Designing a minibinder against FlgB

The target is the flagellar basal body rod protein FlgB from Rhodospirillales: MQPGFLSFYGAVLNVAQDRQNLIANNIANADTPGFKAADVDFTASLAQQLESPGATPQAQYRADATVGLNGNDVDLDAERVEDAQNGEMMQGASTFLRQSTADLITALRPNPNGT

The starting design is a 75-residue minibinder: SEETRRLEALRAFLKQKVENKKGHRAYLFFLLKYFVERGAKEELIEFVKNMLEYNKRAIKVLRRKIREVEAKLAA

The site is largely helical. The binder's first helix runs past target residues T106, D103, Q99, F96, Y9 and M89, while the following loop and second helix meet target T43, L46, A47 and F8. All structures here are computed, and every effect on binding is a judgement drawn from the predicted interface, with nothing measured. Mutations are always in the binder, and each trial is made on and compared with the reference, the best design so far.

1. Problem: Is Y27I+L44E predicted to strengthen or weaken binding? Solution: It is predicted to weaken it greatly. In the reference, binder Y27 lies against target Y9, G92, A93 and F96 and hydrogen-bonds to the backbone of M89 and A93, while binder L44 rests on target L46 and A47. The variant has no reliable pose. Isoleucine lacks the ring and hydroxyl, and glutamate brings charge to a nonpolar patch, so either could be responsible.

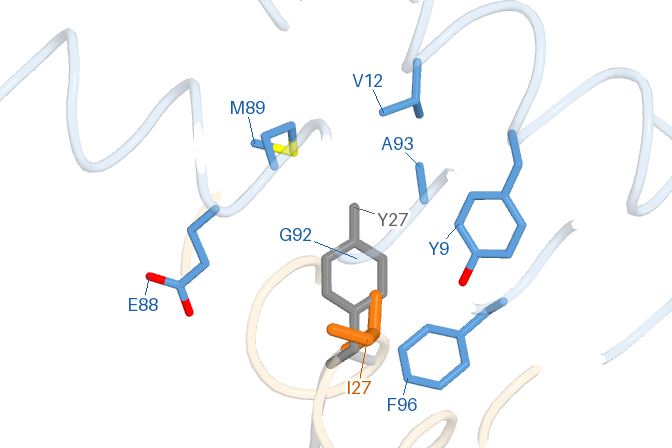
Y27I laid onto the reference pose near target Y9, M89, G92, A93 and F96, with the old side chain gray, the new one orange and target residues blue. The close-ups each come from a single predicted structure, whose polar contacts are dashed; the text goes by what most predictions agree on, which may be fewer bonds.

2. Problem: Is L10Q+A40S a predicted improvement over the reference? Solution: No, it is a large step backward. Binder L10 has no steady contact with the target, and A40, in the loop, sits against target T43. With both made more polar, the binder cannot be placed with confidence. Serine may disturb the loop or its fit, but so small a contact does not explain so large a loss.

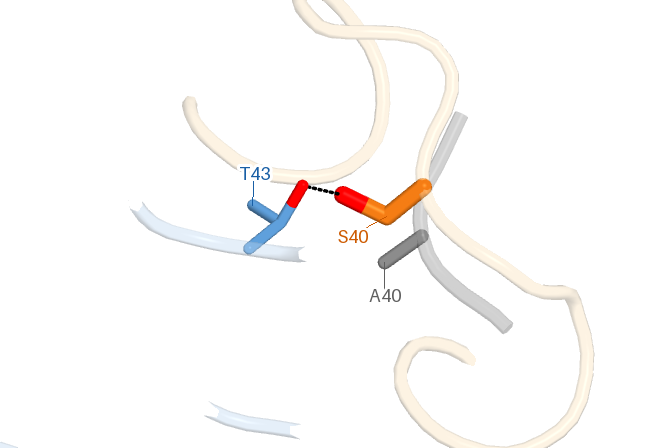
A40S beside target T43.

3. Problem: Does K41Y+F47L represent an improvement in modelled binding? Solution: No, a regression. Binder K41 in the loop touches target A47, and binder F47 in the second helix covers target P3 and F8. The variant's pose is uncertain, so there are no new contacts to read. A bulky ring in the loop or a poorer fit against target F8 might be the cause.

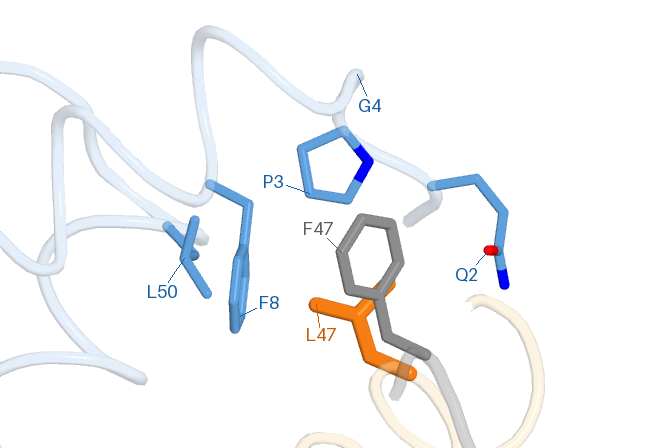
F47L near target P3, F8 and L50.

4. Problem: Is G23F+F35K expected to increase affinity? Solution: No; a large decrease is expected. Binder G23 only grazes target F96, whereas F35 nestles among target F8, T43 and L46. No convincing complex emerges for the variant. Lysine probably suits that mostly hydrophobic patch poorly, and a ring replacing glycine could also crowd the interface.

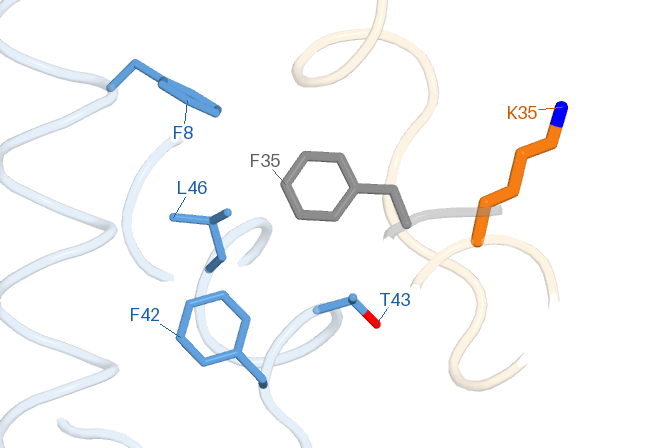
F35K laid onto the reference pose among target F8, F42, T43 and L46.

5. Problem: Is K21D+M51T predicted to strengthen or weaken binding? Solution: Neither; predicted binding stays about the same. Binder K21 loses its salt bridge to target D103, and position 51 in the second helix loses its packing on target F5 and F8. Neither new side chain holds a steady contact, which suggests that these interactions contribute little. The starting design remains the reference.

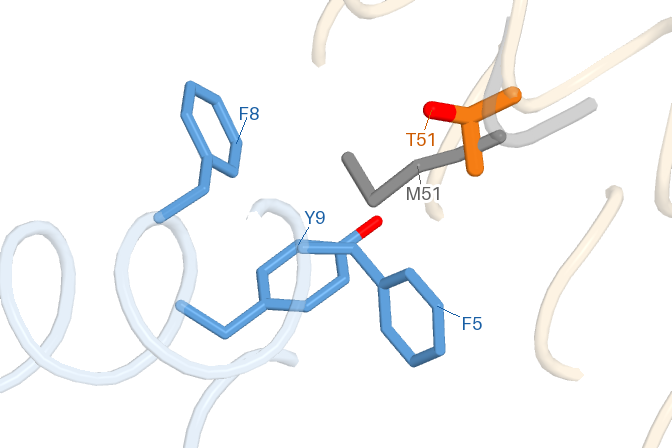
M51T near target F5, F8 and Y9.

6. Problem: Is L10E+E43Y a predicted improvement over the reference? Solution: Yes, an improvement. Neither original residue steadily engages the target, and binder E10 does not either. Binder Y43, in the second helix, now lies against target M1 and hydrogen-bonds to target E51, although binder L31 loses touch with target Y9. Trading an acid near target E51 for a ring that can pack and donate a hydrogen bond is the likelier source of the gain. Both mutations enter the reference.

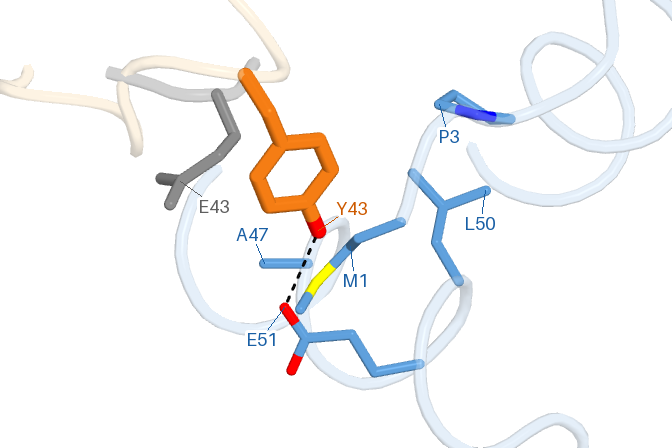
E43Y with target M1, P3, A47, L50 and E51.

7. Problem: Does Y27I+F47Y represent an improvement in modelled binding? Solution: No, a severe regression. Binder Y27 again gives up the ring that meets target Y9 and F96, along with its backbone hydrogen bonds, while position 47 gains a hydroxyl near target P3 and F8. No trustworthy pose results. Y27I is shared with trial 1, which points toward it without clearing F47Y.

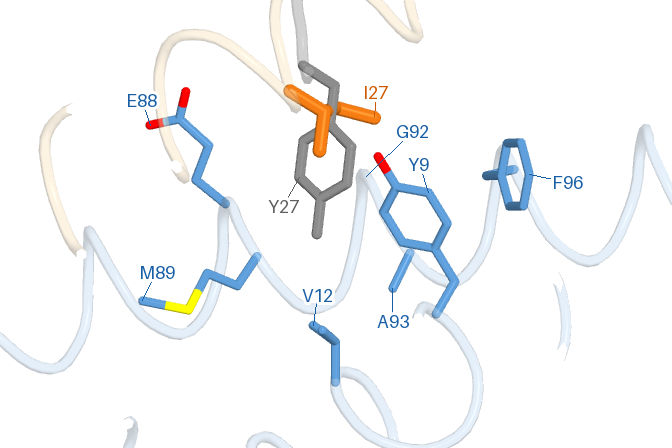
Y27I near target Y9, M89, G92, A93 and F96.

8. Problem: Is Y27E+K41L expected to increase affinity? Solution: No; a steep decrease is expected. In this reference, binder K41 touches target A47 and forms a salt bridge with target E51, which leucine cannot do. Glutamate at binder position 27 offers a charge where tyrosine fitted against target G92, A93 and F96. The variant's placement is unresolved, but that mismatch is a plausible cause.

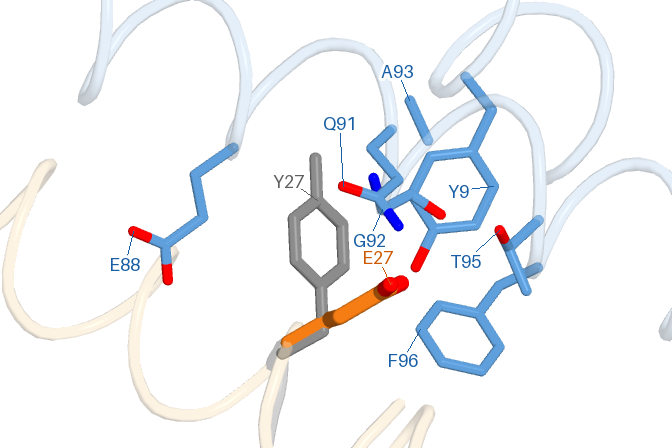
Y27E laid onto the reference pose near target Y9, E88, G92, A93 and F96.

9. Problem: Is F30W+E68R predicted to strengthen or weaken binding? Solution: Neither; the prediction is essentially unchanged. Binder W30, in the first helix, rests on target E88 and M89 just as phenylalanine does, and binder position 68 has no lasting target contact with either charge. The larger ring seems to fit without finding new partners. Neither mutation is kept here.

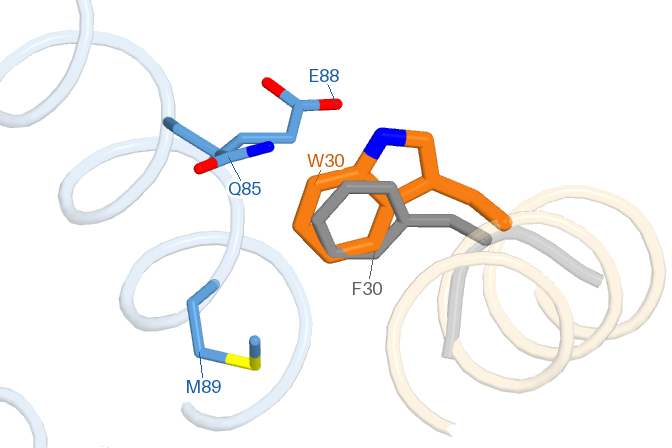
F30W against target Q85, E88 and M89.

10. Problem: Is F47W+M51I a predicted improvement over the reference? Solution: No, it is on par. Binder position 47 keeps target F8 and exchanges P3 for F5, while binder position 51 shifts from target Y9 to F5. Binder Y43 also picks up target A47. The hydrophobic contacts appear to rearrange with no net benefit, and the reference stands.

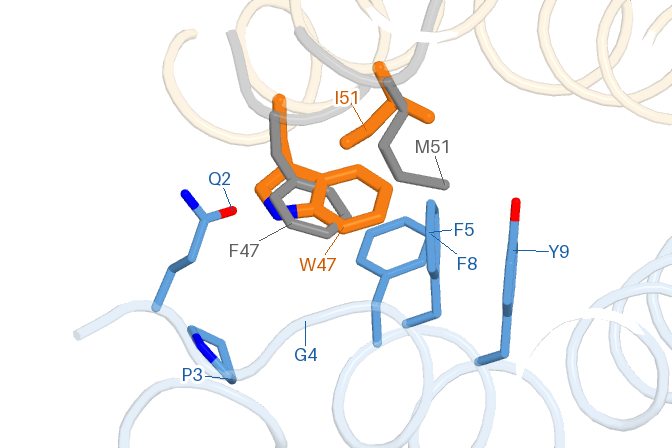
F47W+M51I near target P3, F5, F8 and Y9.

11. Problem: Does H24I+L31I represent an improvement in modelled binding? Solution: No, a major regression. Both positions are in the first helix. Binder I24 keeps target F96 but loses the histidine's hydrogen bond and packing with target Y9; binder I31 keeps target M89 but loses F8. Binder K41 also parts from target A47 and E51. New contacts from binder V48 to target F8 and binder Y54 to target F5 apparently cannot compensate for the looser hold on Y9 and F8.

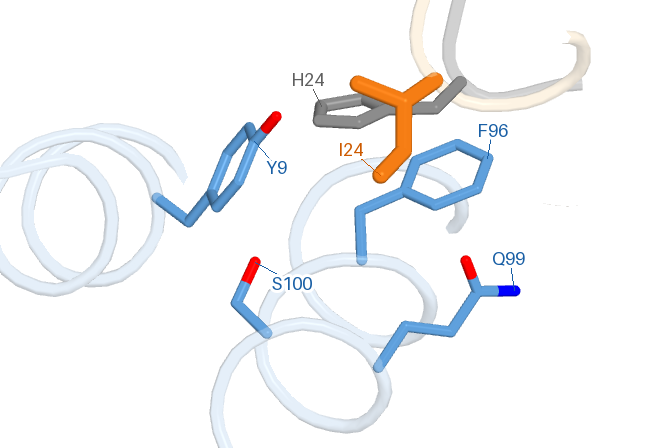
H24I near target Y9, F96, Q99 and S100.

12. Problem: Is R38H+L44H expected to increase affinity? Solution: No; a large decrease is expected. Binder R38, at the end of the first helix, leans on target T43, and binder L44 on target L46 and A47. With histidine at both, the complex is poorly defined. A polar ring may be a bad match for leucine's nonpolar partners, though R38H could contribute.

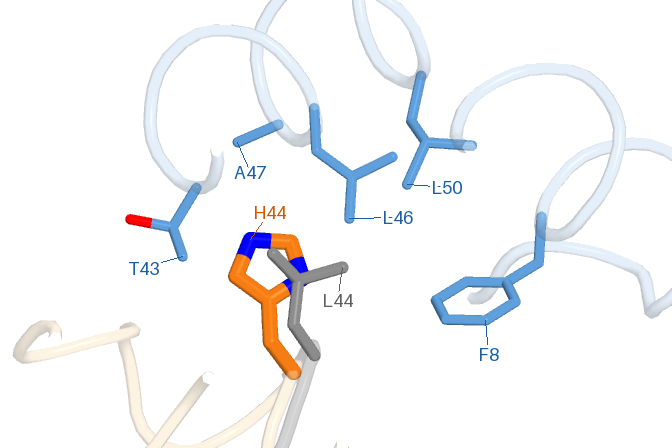
L44H laid onto the reference pose near target F8, T43, L46, A47 and L50.

13. Problem: Is F30W+F47I predicted to strengthen or weaken binding? Solution: It is predicted to strengthen it. Binder W30 keeps target E88 and M89, and binder I47 keeps target F8 while releasing P3. Binder Y43 gains target A47, and binder Y34 loses target T43. Since F30W accompanies no change in trial 9, F47I or the pairing is the likelier cause, though the contacts give no clear reason. Both mutations are carried forward.

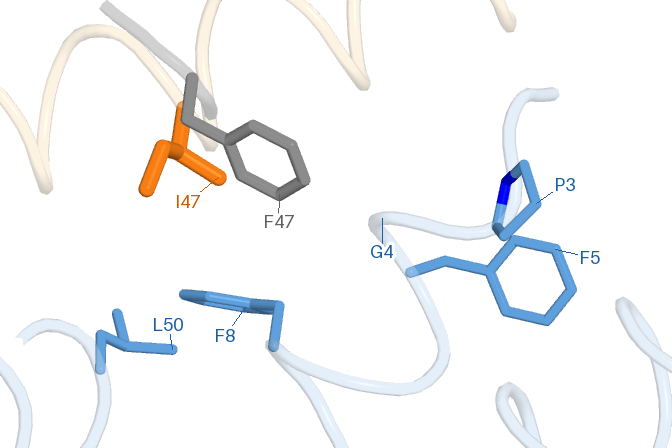
F47I near target P3, F5, F8 and L50.

14. Problem: Is Y27L+I47V a predicted improvement over the reference? Solution: No, it is a step backward. Binder L27 still reaches target Y9 and G92 but loses A93, F96 and the backbone hydrogen bonds. Binder V47 touches target P3 and F8. Elsewhere, binder N20, H24 and L31 gain contacts with target Q99, F5 and Y9 respectively, while binder K21 leaves target D103 and binder Y43 leaves target A47. Leucine seems to replace only part of what tyrosine provides.

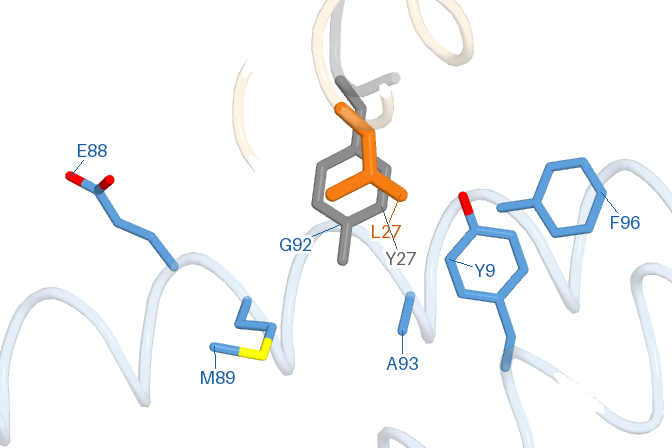
Y27L near target Y9, M89, G92, A93 and F96.

15. Problem: Does F13Y+L44M represent an improvement in modelled binding? Solution: No, a regression. Binder F13, early in the first helix, merely brushes target T106, and tyrosine makes no steady contact there. Binder M44 meets the same target T43, L46 and A47 as leucine. The contacts leave the decline unexplained, although a more flexible methionine may fit less snugly.

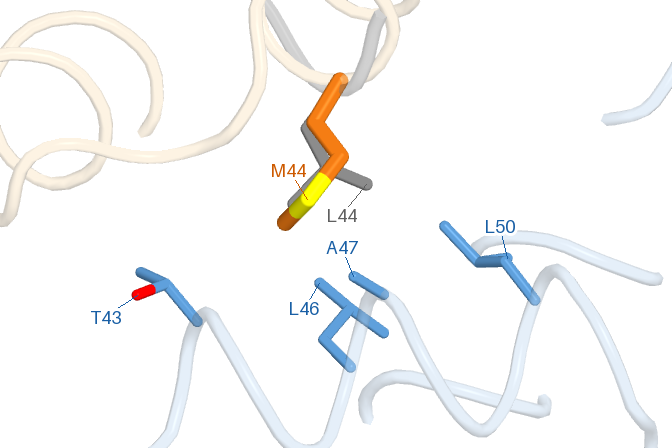
L44M against target T43, L46, A47 and L50.

16. Problem: Is R38M+K41S expected to increase affinity? Solution: Yes, an increase is expected. In this reference, binder R38 forms a salt bridge with target E82 and a hydrogen bond with Q85, but sits close to the like charge of target R19. Methionine gives up these interactions and settles on target T43. Binder S41 only skims target A47, and binder Y43 moves from target A47 to L50. Relief of charge repulsion may outweigh the lost polar bonds, though the serine could also help. Both mutations join the reference.

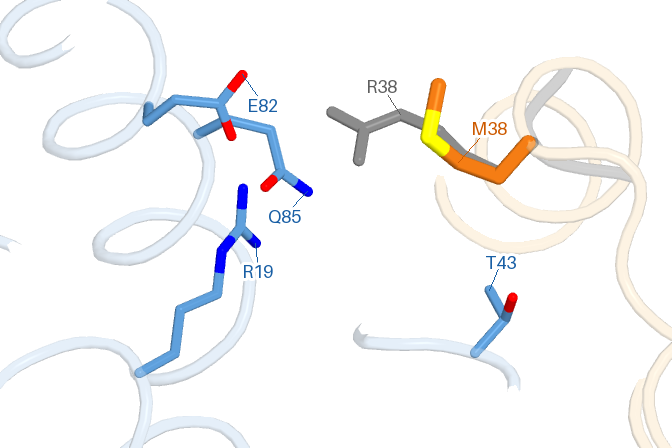
R38M among target R19, T43, E82 and Q85.

17. Problem: Is K17I+H24T predicted to strengthen or weaken binding? Solution: It is predicted to weaken it sharply. Binder K17 has only a glancing contact with target D103, whereas binder H24 hydrogen-bonds to target Y9 and lies against F96. The variant finds no dependable pose. Threonine is probably too short to do both jobs, and trial 11 likewise suggests that the histidine matters.

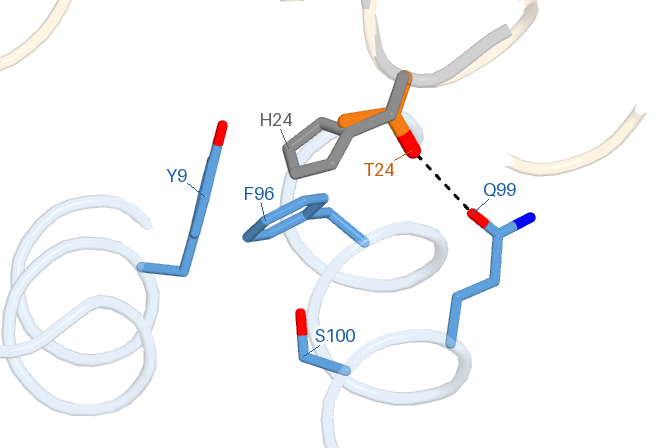
H24T near target Y9, F96, Q99 and S100.

18. Problem: Is F13I+Y27Q a predicted improvement over the reference? Solution: No, it is a long step backward. Binder I13 loses target T106. Binder Q27 touches target G92 and T95 but gives up Y9, A93, F96 and the backbone hydrogen bonds. Binder H24 gains target F5, while binder K21 loses target D103 and binder M51 loses target Y9. Glutamine can donate hydrogen bonds, but apparently cannot stand in for tyrosine's shape and reach.

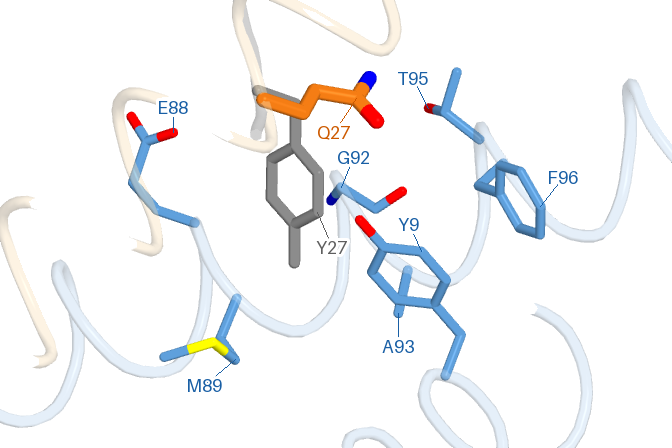
Y27Q near target Y9, M89, G92, A93, T95 and F96.

The best design comes from trial 16 and carries L10E+F30W+R38M+K41S+E43Y+F47I. It has a confidently modelled interface and is predicted to bind far better than the starting design.

Final sequence: SEETRRLEAERAFLKQKVENKKGHRAYLFWLLKYFVEMGASEYLIEIVKNMLEYNKRAIKVLRRKIREVEAKLAA

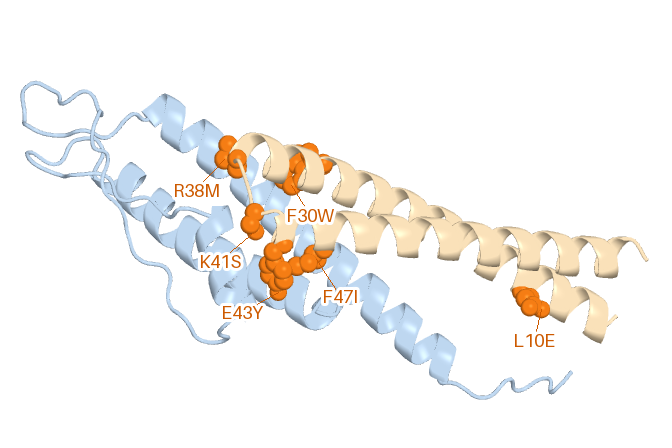
The whole final complex, with the target pale blue, the binder pale orange and the side chains that differ from the start as orange spheres.

What does this target want from a binder? Because the mutations come in pairs, each lesson is an inference. The predictions most consistently favor tyrosine at binder position 27, packed against target Y9, G92, A93 and F96 and hydrogen-bonded to the backbone. They also favor histidine at position 24, which links target Y9 and F96.

Around these, the predictions favor hydrophobic side chains: binder L31 and F35 on target F8, L44 on target L46 and A47, and a large ring at position 30 on target M89, alongside binder Y34, which is never varied. Isoleucine at binder position 47, tyrosine at 43 and methionine at 38 with serine at 41 all accompany predicted gains. Binder K21 and M51 appear more dispensable.

The predictions argue against replacing binder Y27 or H24, putting charged or polar side chains at positions 35 and 44, and, more tentatively, placing positive charge near target R19.